# Tuning a minibinder against an integron gene cassette protein

The target is an integron gene cassette protein from Alphaproteobacteria, or possibly one domain of it.

Target sequence: MADYYTHFSCLLDVGAPEIAARAVDLYLHLQDEDQESAEPQWHGFDVSRINEPGRSLLWIHSEDSGDVENVVAFVLRCAEEFDLTGLWGFTYSHSCSRPRIDAFGGGAQVLDLGARKSIGWMDAAHWLQAALQGIDPDE

Starting minibinder, 84 residues: SLKKRFKEKFDELIEENKDKKIRLNEPYLYMVFREILIELGKNASEEEVLKVFLEVVEKNPFYKHSEQQLELSIEIVKEIVKEQ

In silico complex, binder last:
Amino acid sequence: MADYYTHFSCLLDVGAPEIAARAVDLYLHLQDEDQESAEPQWHGFDVSRINEPGRSLLWIHSEDSGDVENVVAFVLRCAEEFDLTGLWGFTYSHSCSRPRIDAFGGGAQVLDLGARKSIGWMDAAHWLQAALQGIDPDE
Amino acid sequence: SLKKRFKEKFDELIEENKDKKIRLNEPYLYMVFREILIELGKNASEEEVLKVFLEVVEKNPFYKHSEQQLELSIEIVKEIVKEQ
């Protein structure tokens, strides 16, 4: 029996310490909504503050079953709630407790916070599949 | 580019379906989309699209689908394939 992992650990700067506190409150509220939902939408990541004076950073990380799409949704929700701007992104990994064939990879996501959308991604499996077929992965 | 055209249409279709509150994995859907274009062409049937979708997903244990995710994925990929 093999376990499959998705991992990430990243920081989001929300611009001010009071906004960081509000973003954690938002995360907790979304978690509460999930407890009442037949289809939870905010699992697969943890959010906390970096508690240093004057810091406006959220630490966003996974346990073993990380959910990349839910992180993207949360960060975009923060961008809407707190009027965030600029580019932001993070990397994630895929791995396995056993050396299973093709079970190792990962990728990255890039968001335009001001536009409230994802603007790009890369993924090792996609890149490799395209390259082995003789296709430019960005075409 | 093909990837950029896919993303533009994907984002449009996600926005049109935002009331369903379904999240999809764009890289995996792009892999399915490209495989369909290479293997089948733009006139692929829904059954053919489903078959390719399941084959790509079977080889990738990190992407799991609810029935609603699968149904929307097929609809979106088929629509984008048709526009090529």
């Amino acid at each position: 029996m093999a376990d499959y992992y998705t991992h990430f650990s990243c920081l989001l700067d929300v611009g001010a310490p009071e906004i960081a506190a509000r973003a954690v409150d938002l995360y907790l509220h979304l978690q509460d909504e999930d407890q009442e939902s037949a289809e939870p939408q905010w699992h697969g990541f943890d959010v906390s503050r970096i508690n240093e004076p004057g810091r406006s950073l959220l630490w966003i990380h996974s346990e073993d079953s990380g959910d990349v799409e839910n992180v993207v949704a949360f960060v975009l929700r923060c961008a809407e709630e707190f009027d965030l701007t600029g580019l932001w992104g993070f990397t994630y990994s895929h791995s396995c407790s056993r050396p299973r064939i093709d079970a190792f990879g990962g990728g990255a996501q890039v968001l335009d916070l001001g536009a409230r959308k994802s603007i790009g991604w890369m993924d090792a499996a996609h890149w490799l599949q395209a390259a082995l077929q003789g296709i430019d992965p960005d075409e | 580019s093909l990837k950029k055209r896919f993303k533009e249409k994907f984002d449009e279709l996600i926005e049109e379906n935002k009331d369903k509150k379904i999240r999809l994995n764009e890289p995996y859907l792009y892999m399915v989309f490209r495989e369909i274009l290479i293997e089948l062409g733009k006139n692929a049937s829904e059954e053919e699209v489903l078959k390719v979708f399941l084959e790509v997903v079977e080889k990738n244990p990190f992407y799991k689908h609810s029935e609603q995710q699968l149904e929307l994925s097929i609809e979106i990929v088929k629509e984008i394939v048709k526009e090529q």

The target's site combines aromatic strand residues (Y4, Y5, Y92, H94, W121), loop residues such as Q41 and W42, and helical surfaces around E69 and H126. All structures and binding changes here are computed predictions, not measurements.

## The binder's loops and second helix

In trial 1, introducing N25H and F62L is predicted to lower binding relative to the starting design. Both lie in binder loops. H25 still hydrogen-bonds to target E69 but no longer packs against it, while L62 keeps target Y4, H94 and A103 and loses Y5 and S95. A flat ring may fill this aromatic patch better than leucine.

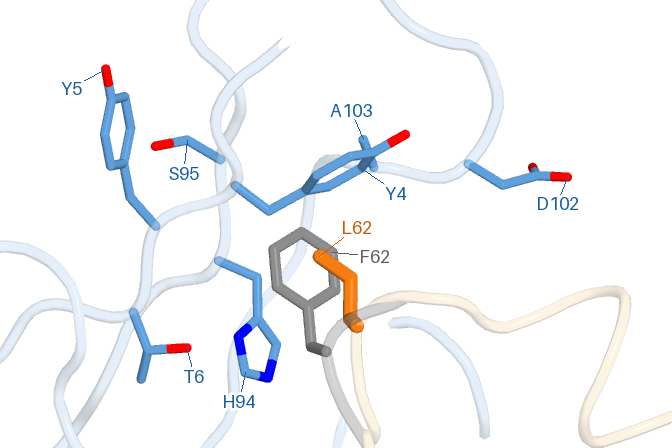
Binder mutation F62L near target Y4, Y5, H94 and A103, with the old side chain gray, the new one orange and target residues blue. Only one of the repeated predictions is pictured each time, with dashes for its possible hydrogen bonds; the text counts only contacts that most of the models share.

In trial 2, the predicted affinity of the R23Y and Q68M variant comes out far behind the start, and no reliable pose emerges. Binder loop residue R23 normally lies against target Q41, W42 and A73, hydrogen-bonding to N70 and the Q41 backbone. Binder Q68, in helix 4, only grazes target E39, so losing the arginine is the likelier cause.

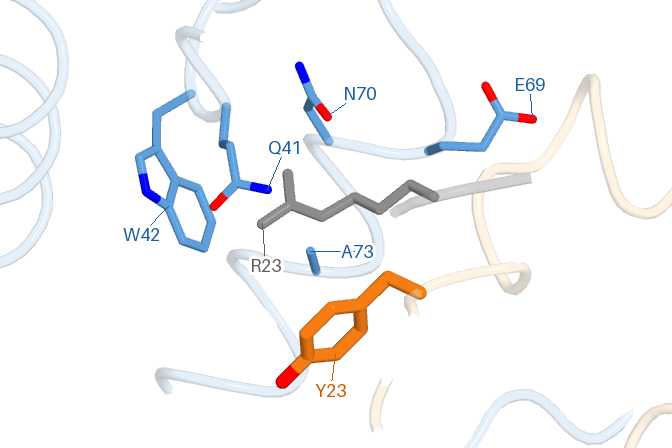
R23Y, overlaid on the earlier pose, near target Q41, W42, N70 and A73.

For trial 3, the model suggests that Y30F and E35D, both in helix 2, greatly hinder recognition. Binder Y30 rests on target W121 and H126 and bonds to the E139 backbone, whereas F30, lacking the hydroxyl, merely brushes E139. The shorter D35 bonds to target H126 instead of Q133. The binder shifts, and its K3 and K7 lose their bonds to the target backbone. The starting design remains the best so far.

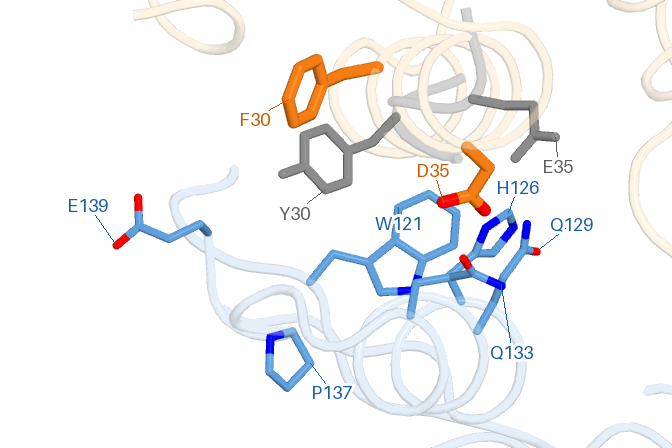
Y30F and E35D near target W121, H126, Q133 and E139.

In trial 4, introducing F62H and Q68K is predicted to raise binding. H62 preserves ring packing against target Y4, Y5, H94 and A103 and adds hydrogen bonds to the Y5 and S95 backbone. Neighboring binder Y63 also engages target H94. K68 only skims target E39, so histidine's polar ring plausibly explains the gain, although it is not tested alone. Both mutations carry forward.

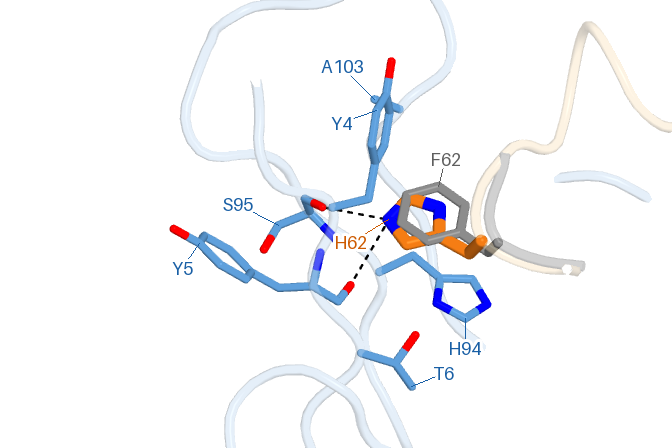
F62H among target Y4, Y5, H94, S95 and A103.

## Around target Q41 and E69

In trial 5, the modelled affinity of the R23K and N25S variant falls behind the best design so far. K23 keeps the bond to the target Q41 backbone but loses the one to N70, while S25 gains one to target E69. Binder Y63 and S66 also let go of target H94 and E39. Lysine's single amine may not bridge partners as arginine's broad guanidinium group does.

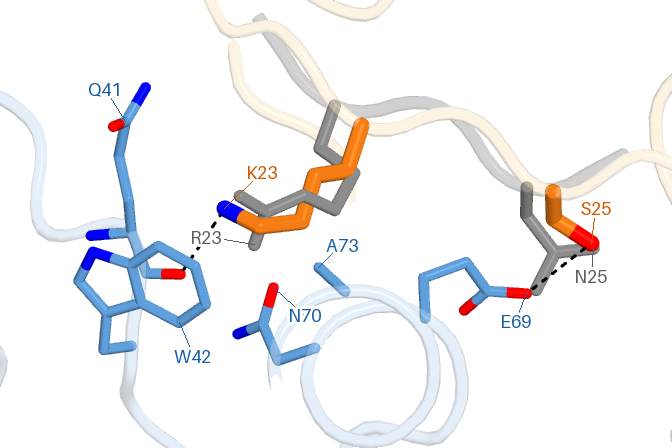
R23K and N25S beside target Q41, W42, E69 and N70.

For trial 6, the model suggests that the loop mutations K21Y and N60A strongly hinder recognition. Position 21 bonds to target Q41 through its own backbone with either side chain, and position 60 has no lasting target contact before or after. The contacts do not explain this loss.

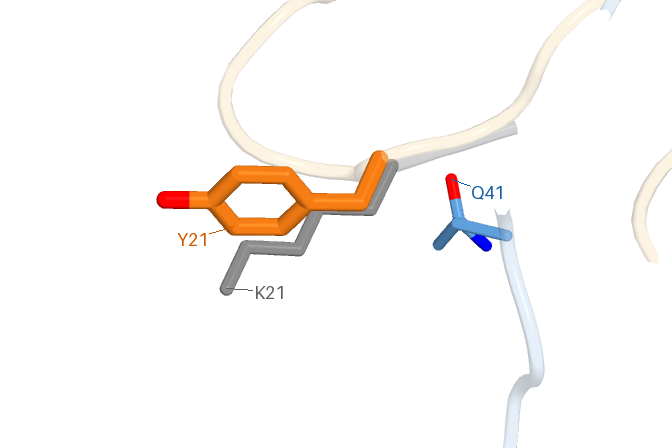
K21Y beside target Q41.

In trial 7, introducing L24K and M31L is expected to lower binding. Binder L24 hardly reaches target E69, but K24 packs against it and adds a backbone hydrogen bond. Meanwhile, binder K21 and R23 lose their bonds to target Q41. In helix 2, L31 keeps methionine's contact with target H126 but loses A125. Either the loop's exchange of partners or the reduced helix packing could be responsible.

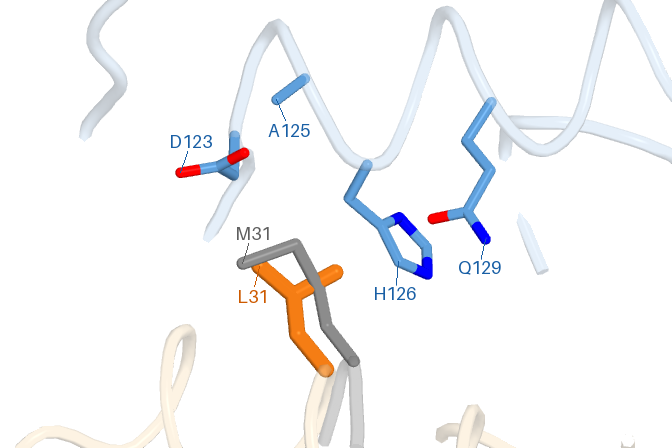
M31L near target D123, A125, H126 and Q129.

## Around target W121 and the neighboring strands

In trial 8, the predicted affinity of the E26L and E46K variant comes out ahead of the trial 4 design. In helix 2, L26 gives up glutamate's hydrogen bond to target W121, still packs against that ring, and bonds through its backbone to target E69. Binder K7 gains packing against target S118 and W121. Position 46, in helix 3, makes no persistent contact either way. Leucine may suit the indole surface, and both mutations may ease repulsion from this acidic target. Both are kept.

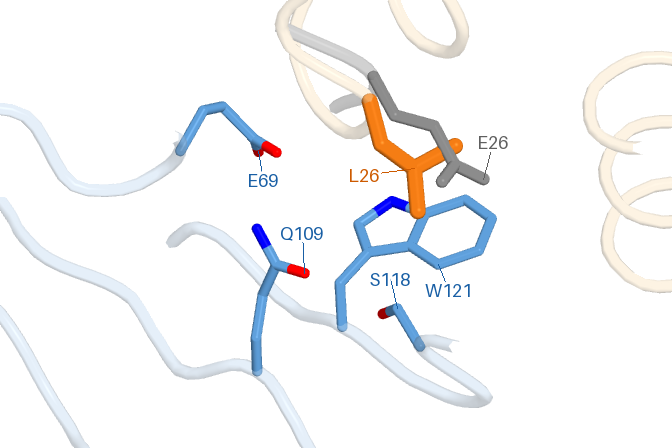
E26L near target E69, Q109, S118 and W121.

For trial 9, the model suggests that M31I and I74A severely hinder recognition. I31 retains target H126 and adds D123, but binder R23 and L26 lose contacts with target E69. Position 74, in helix 4, has no steady contact with the target in either form. Alanine there might loosen the binder's fold, or the branched I31 might disturb helix 2.

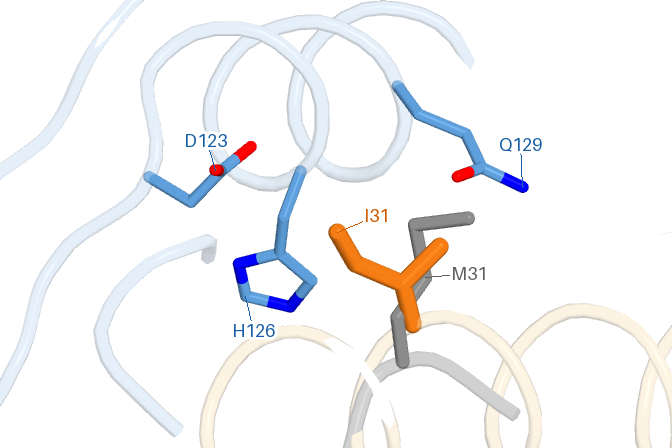
M31I beside target D123, H126 and Q129.

In trial 10, introducing L26E and H62Y is predicted to lower binding sharply. The restored glutamate bonds to target W121 but loses leucine's packing there and the backbone bond to target E69. Y62 packs against the same residues as histidine, yet exchanges the bond to the target Y5 backbone for one to A103. The returning negative charge and the larger ring may both contribute.

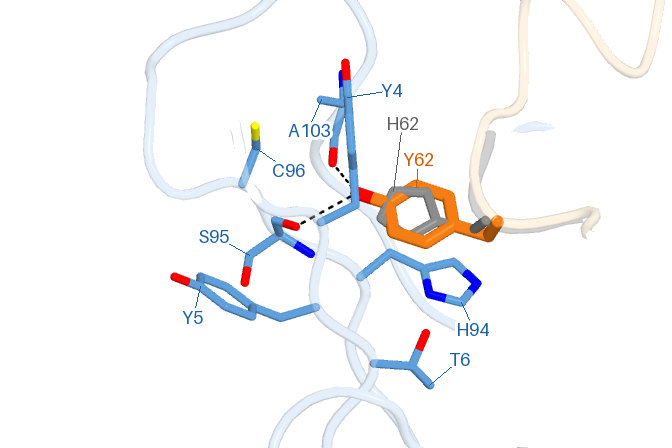
H62Y among target Y4, Y5, H94, S95 and A103.

In trial 11, the computed affinity of the P27I and Y28L variant comes out ahead of the best design so far. Both lie in helix 2. Where proline touches only target W121, I27 also reaches Y92 and D123. Position 28 goes from a faint contact with target H126 to none that persists. The larger hydrophobic group at 27 probably fills the surface better, though Y28L may contribute. Both carry forward.

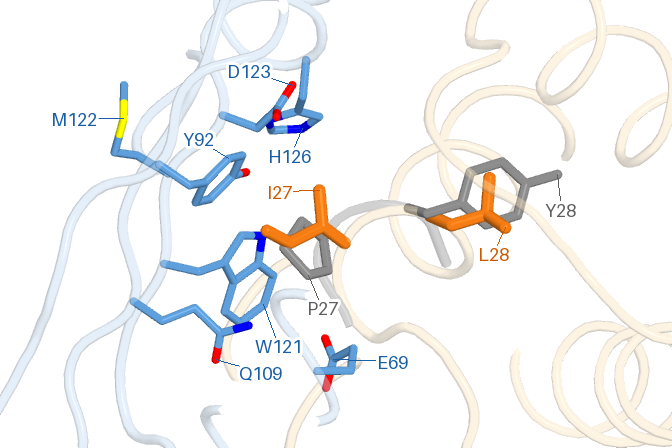
P27I and Y28L near target Y92, W121, D123 and H126.

## Polar contacts across the site

For trial 12, the model suggests that K21I and E35A greatly hinder recognition, and it cannot place the binder with confidence. In the best design so far, binder E35 hydrogen-bonds to target Q129, which an alanine side chain cannot do. Isoleucine at 21 might also distort the loop backbone that bonds to target Q41.

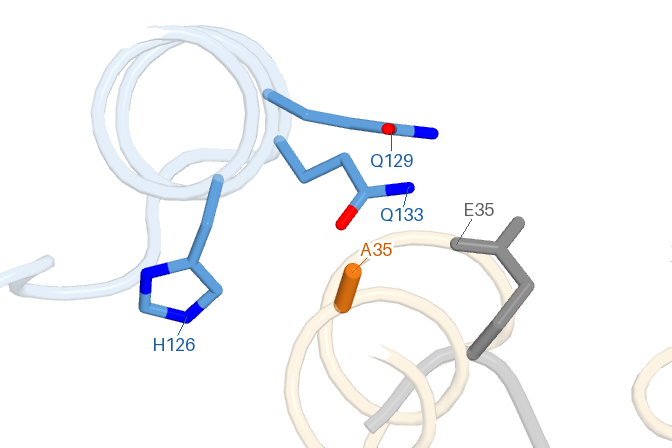
E35A, overlaid on the earlier pose, near target H126, Q129 and Q133.

In trial 13, introducing K3D and H62A is expected to lower binding steeply. In helix 1, K3 bonds to the target W121 backbone and lies against W121 and E139; D3 holds none of these contacts, perhaps being too short and repelled by E139. A62 loses histidine's packing and hydrogen bonds, retaining only a glancing touch on target H94. The binder shifts its pose.

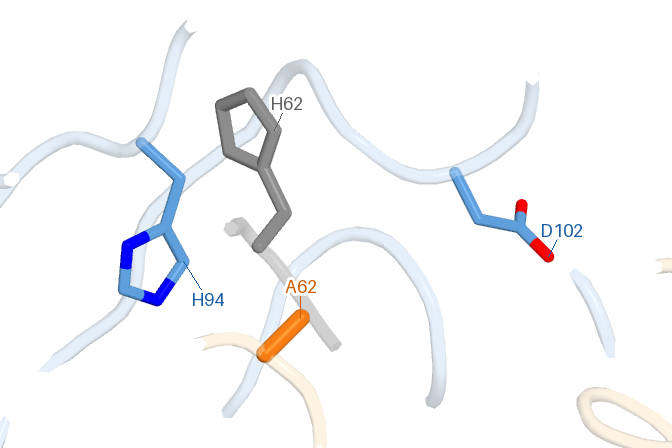
H62A near target H94 and D102, with the old binder overlaid on the new pose.

In trial 14, the predicted affinity of the K3H and R23E variant comes out far behind, with no dependable pose. Histidine lacks the reach of the lysine lying along target W121. Glutamate at 23 cannot donate arginine's hydrogen bonds to target Q41 and N70, and it would probably put a negative charge beside target E69.

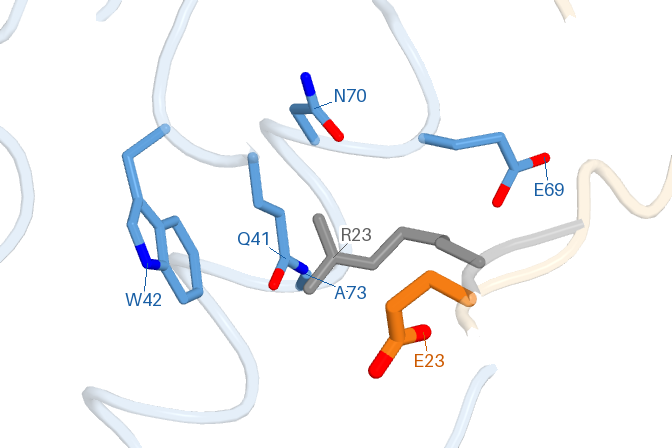
R23E near target Q41, W42, E69 and N70.

For trial 15, the model suggests that L24F and N25F strongly hinder recognition. Binder L24 grazes target E69 and N25 packs against it, but the variant's placement is too uncertain to assign contacts. Bulky nonpolar rings may suit this charged surface poorly or reshape the loop carrying binder R23.

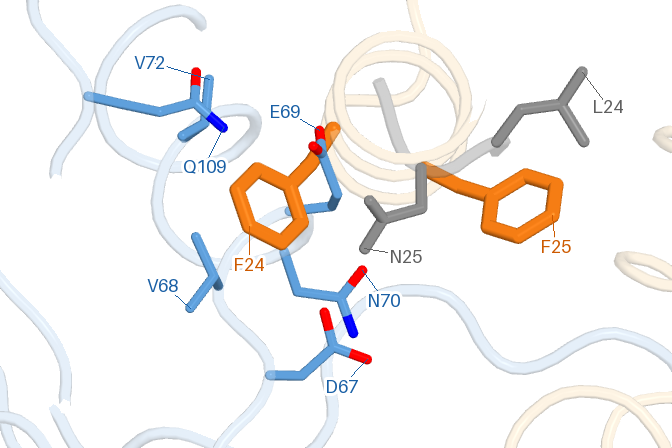
L24F and N25F, overlaid on the earlier pose, near target D67, E69 and N70.

In trial 16, introducing N25S and Y30F is predicted to lower binding greatly, again without a trustworthy pose. Beforehand, binder N25 rests against target E69, and binder Y30 against target W121 and H126. The echo of trial 3 suggests that the tyrosine hydroxyl matters, but it has no steady hydrogen bond to the target in this background, and N25S also appears in a losing pair in trial 5.

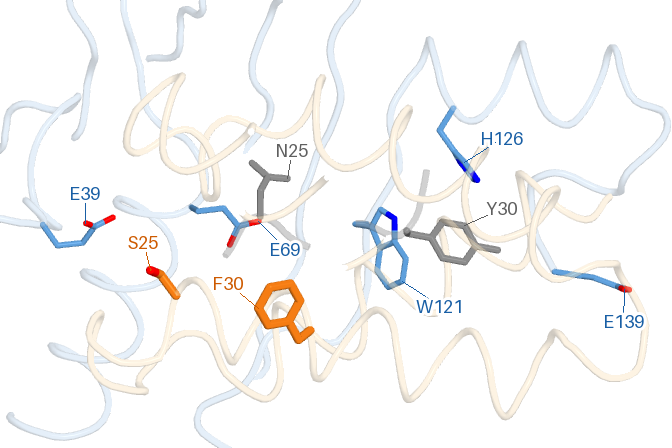
Y30F and N25S, overlaid on the earlier pose, near target E69, W121, H126 and E139.

## The whole interface

The best design overall comes from trial 11. It carries E26L, P27I, Y28L, E46K, F62H and Q68K, and its predicted binding is far better than that of the start.

Final sequence: SLKKRFKEKFDELIEENKDKKIRLNLILLYMVFREILIELGKNASKEEVLKVFLEVVEKNPHYKHSEKQLELSIEIVKEIVKEQ

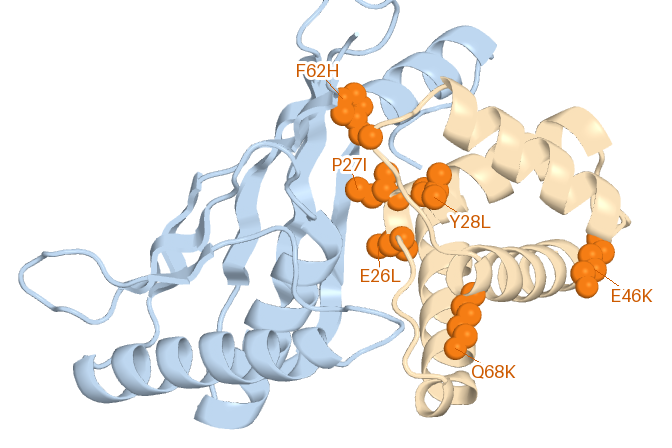
The final complex, with the target pale blue, the binder pale orange and side chains that differ from the start as orange spheres.

Because the mutations come in pairs, preferences at single positions remain inferences. The predictions favor hydrophobic leucine and isoleucine at binder positions 26 and 27 against target W121, with tyrosine at 30 and methionine at 31 against target H126. At position 62 they favor histidine, a compact ring that both packs into the target's Y4, Y5 and H94 patch and bonds to its backbone.

Around these, the predictions favor long polar side chains: lysine at 3 for the target W121 backbone, arginine at 23 for target Q41 and N70, and glutamate at 35 for target Q129. They disfavor acidic residues at binder positions 3, 23 and 26, paired aromatic rings at 24 and 25, and loss of the ring at 62. Binder K21, N60 and I74 are also best left alone, since variants replacing them fare much worse even though their side chains make no steady contact with the target.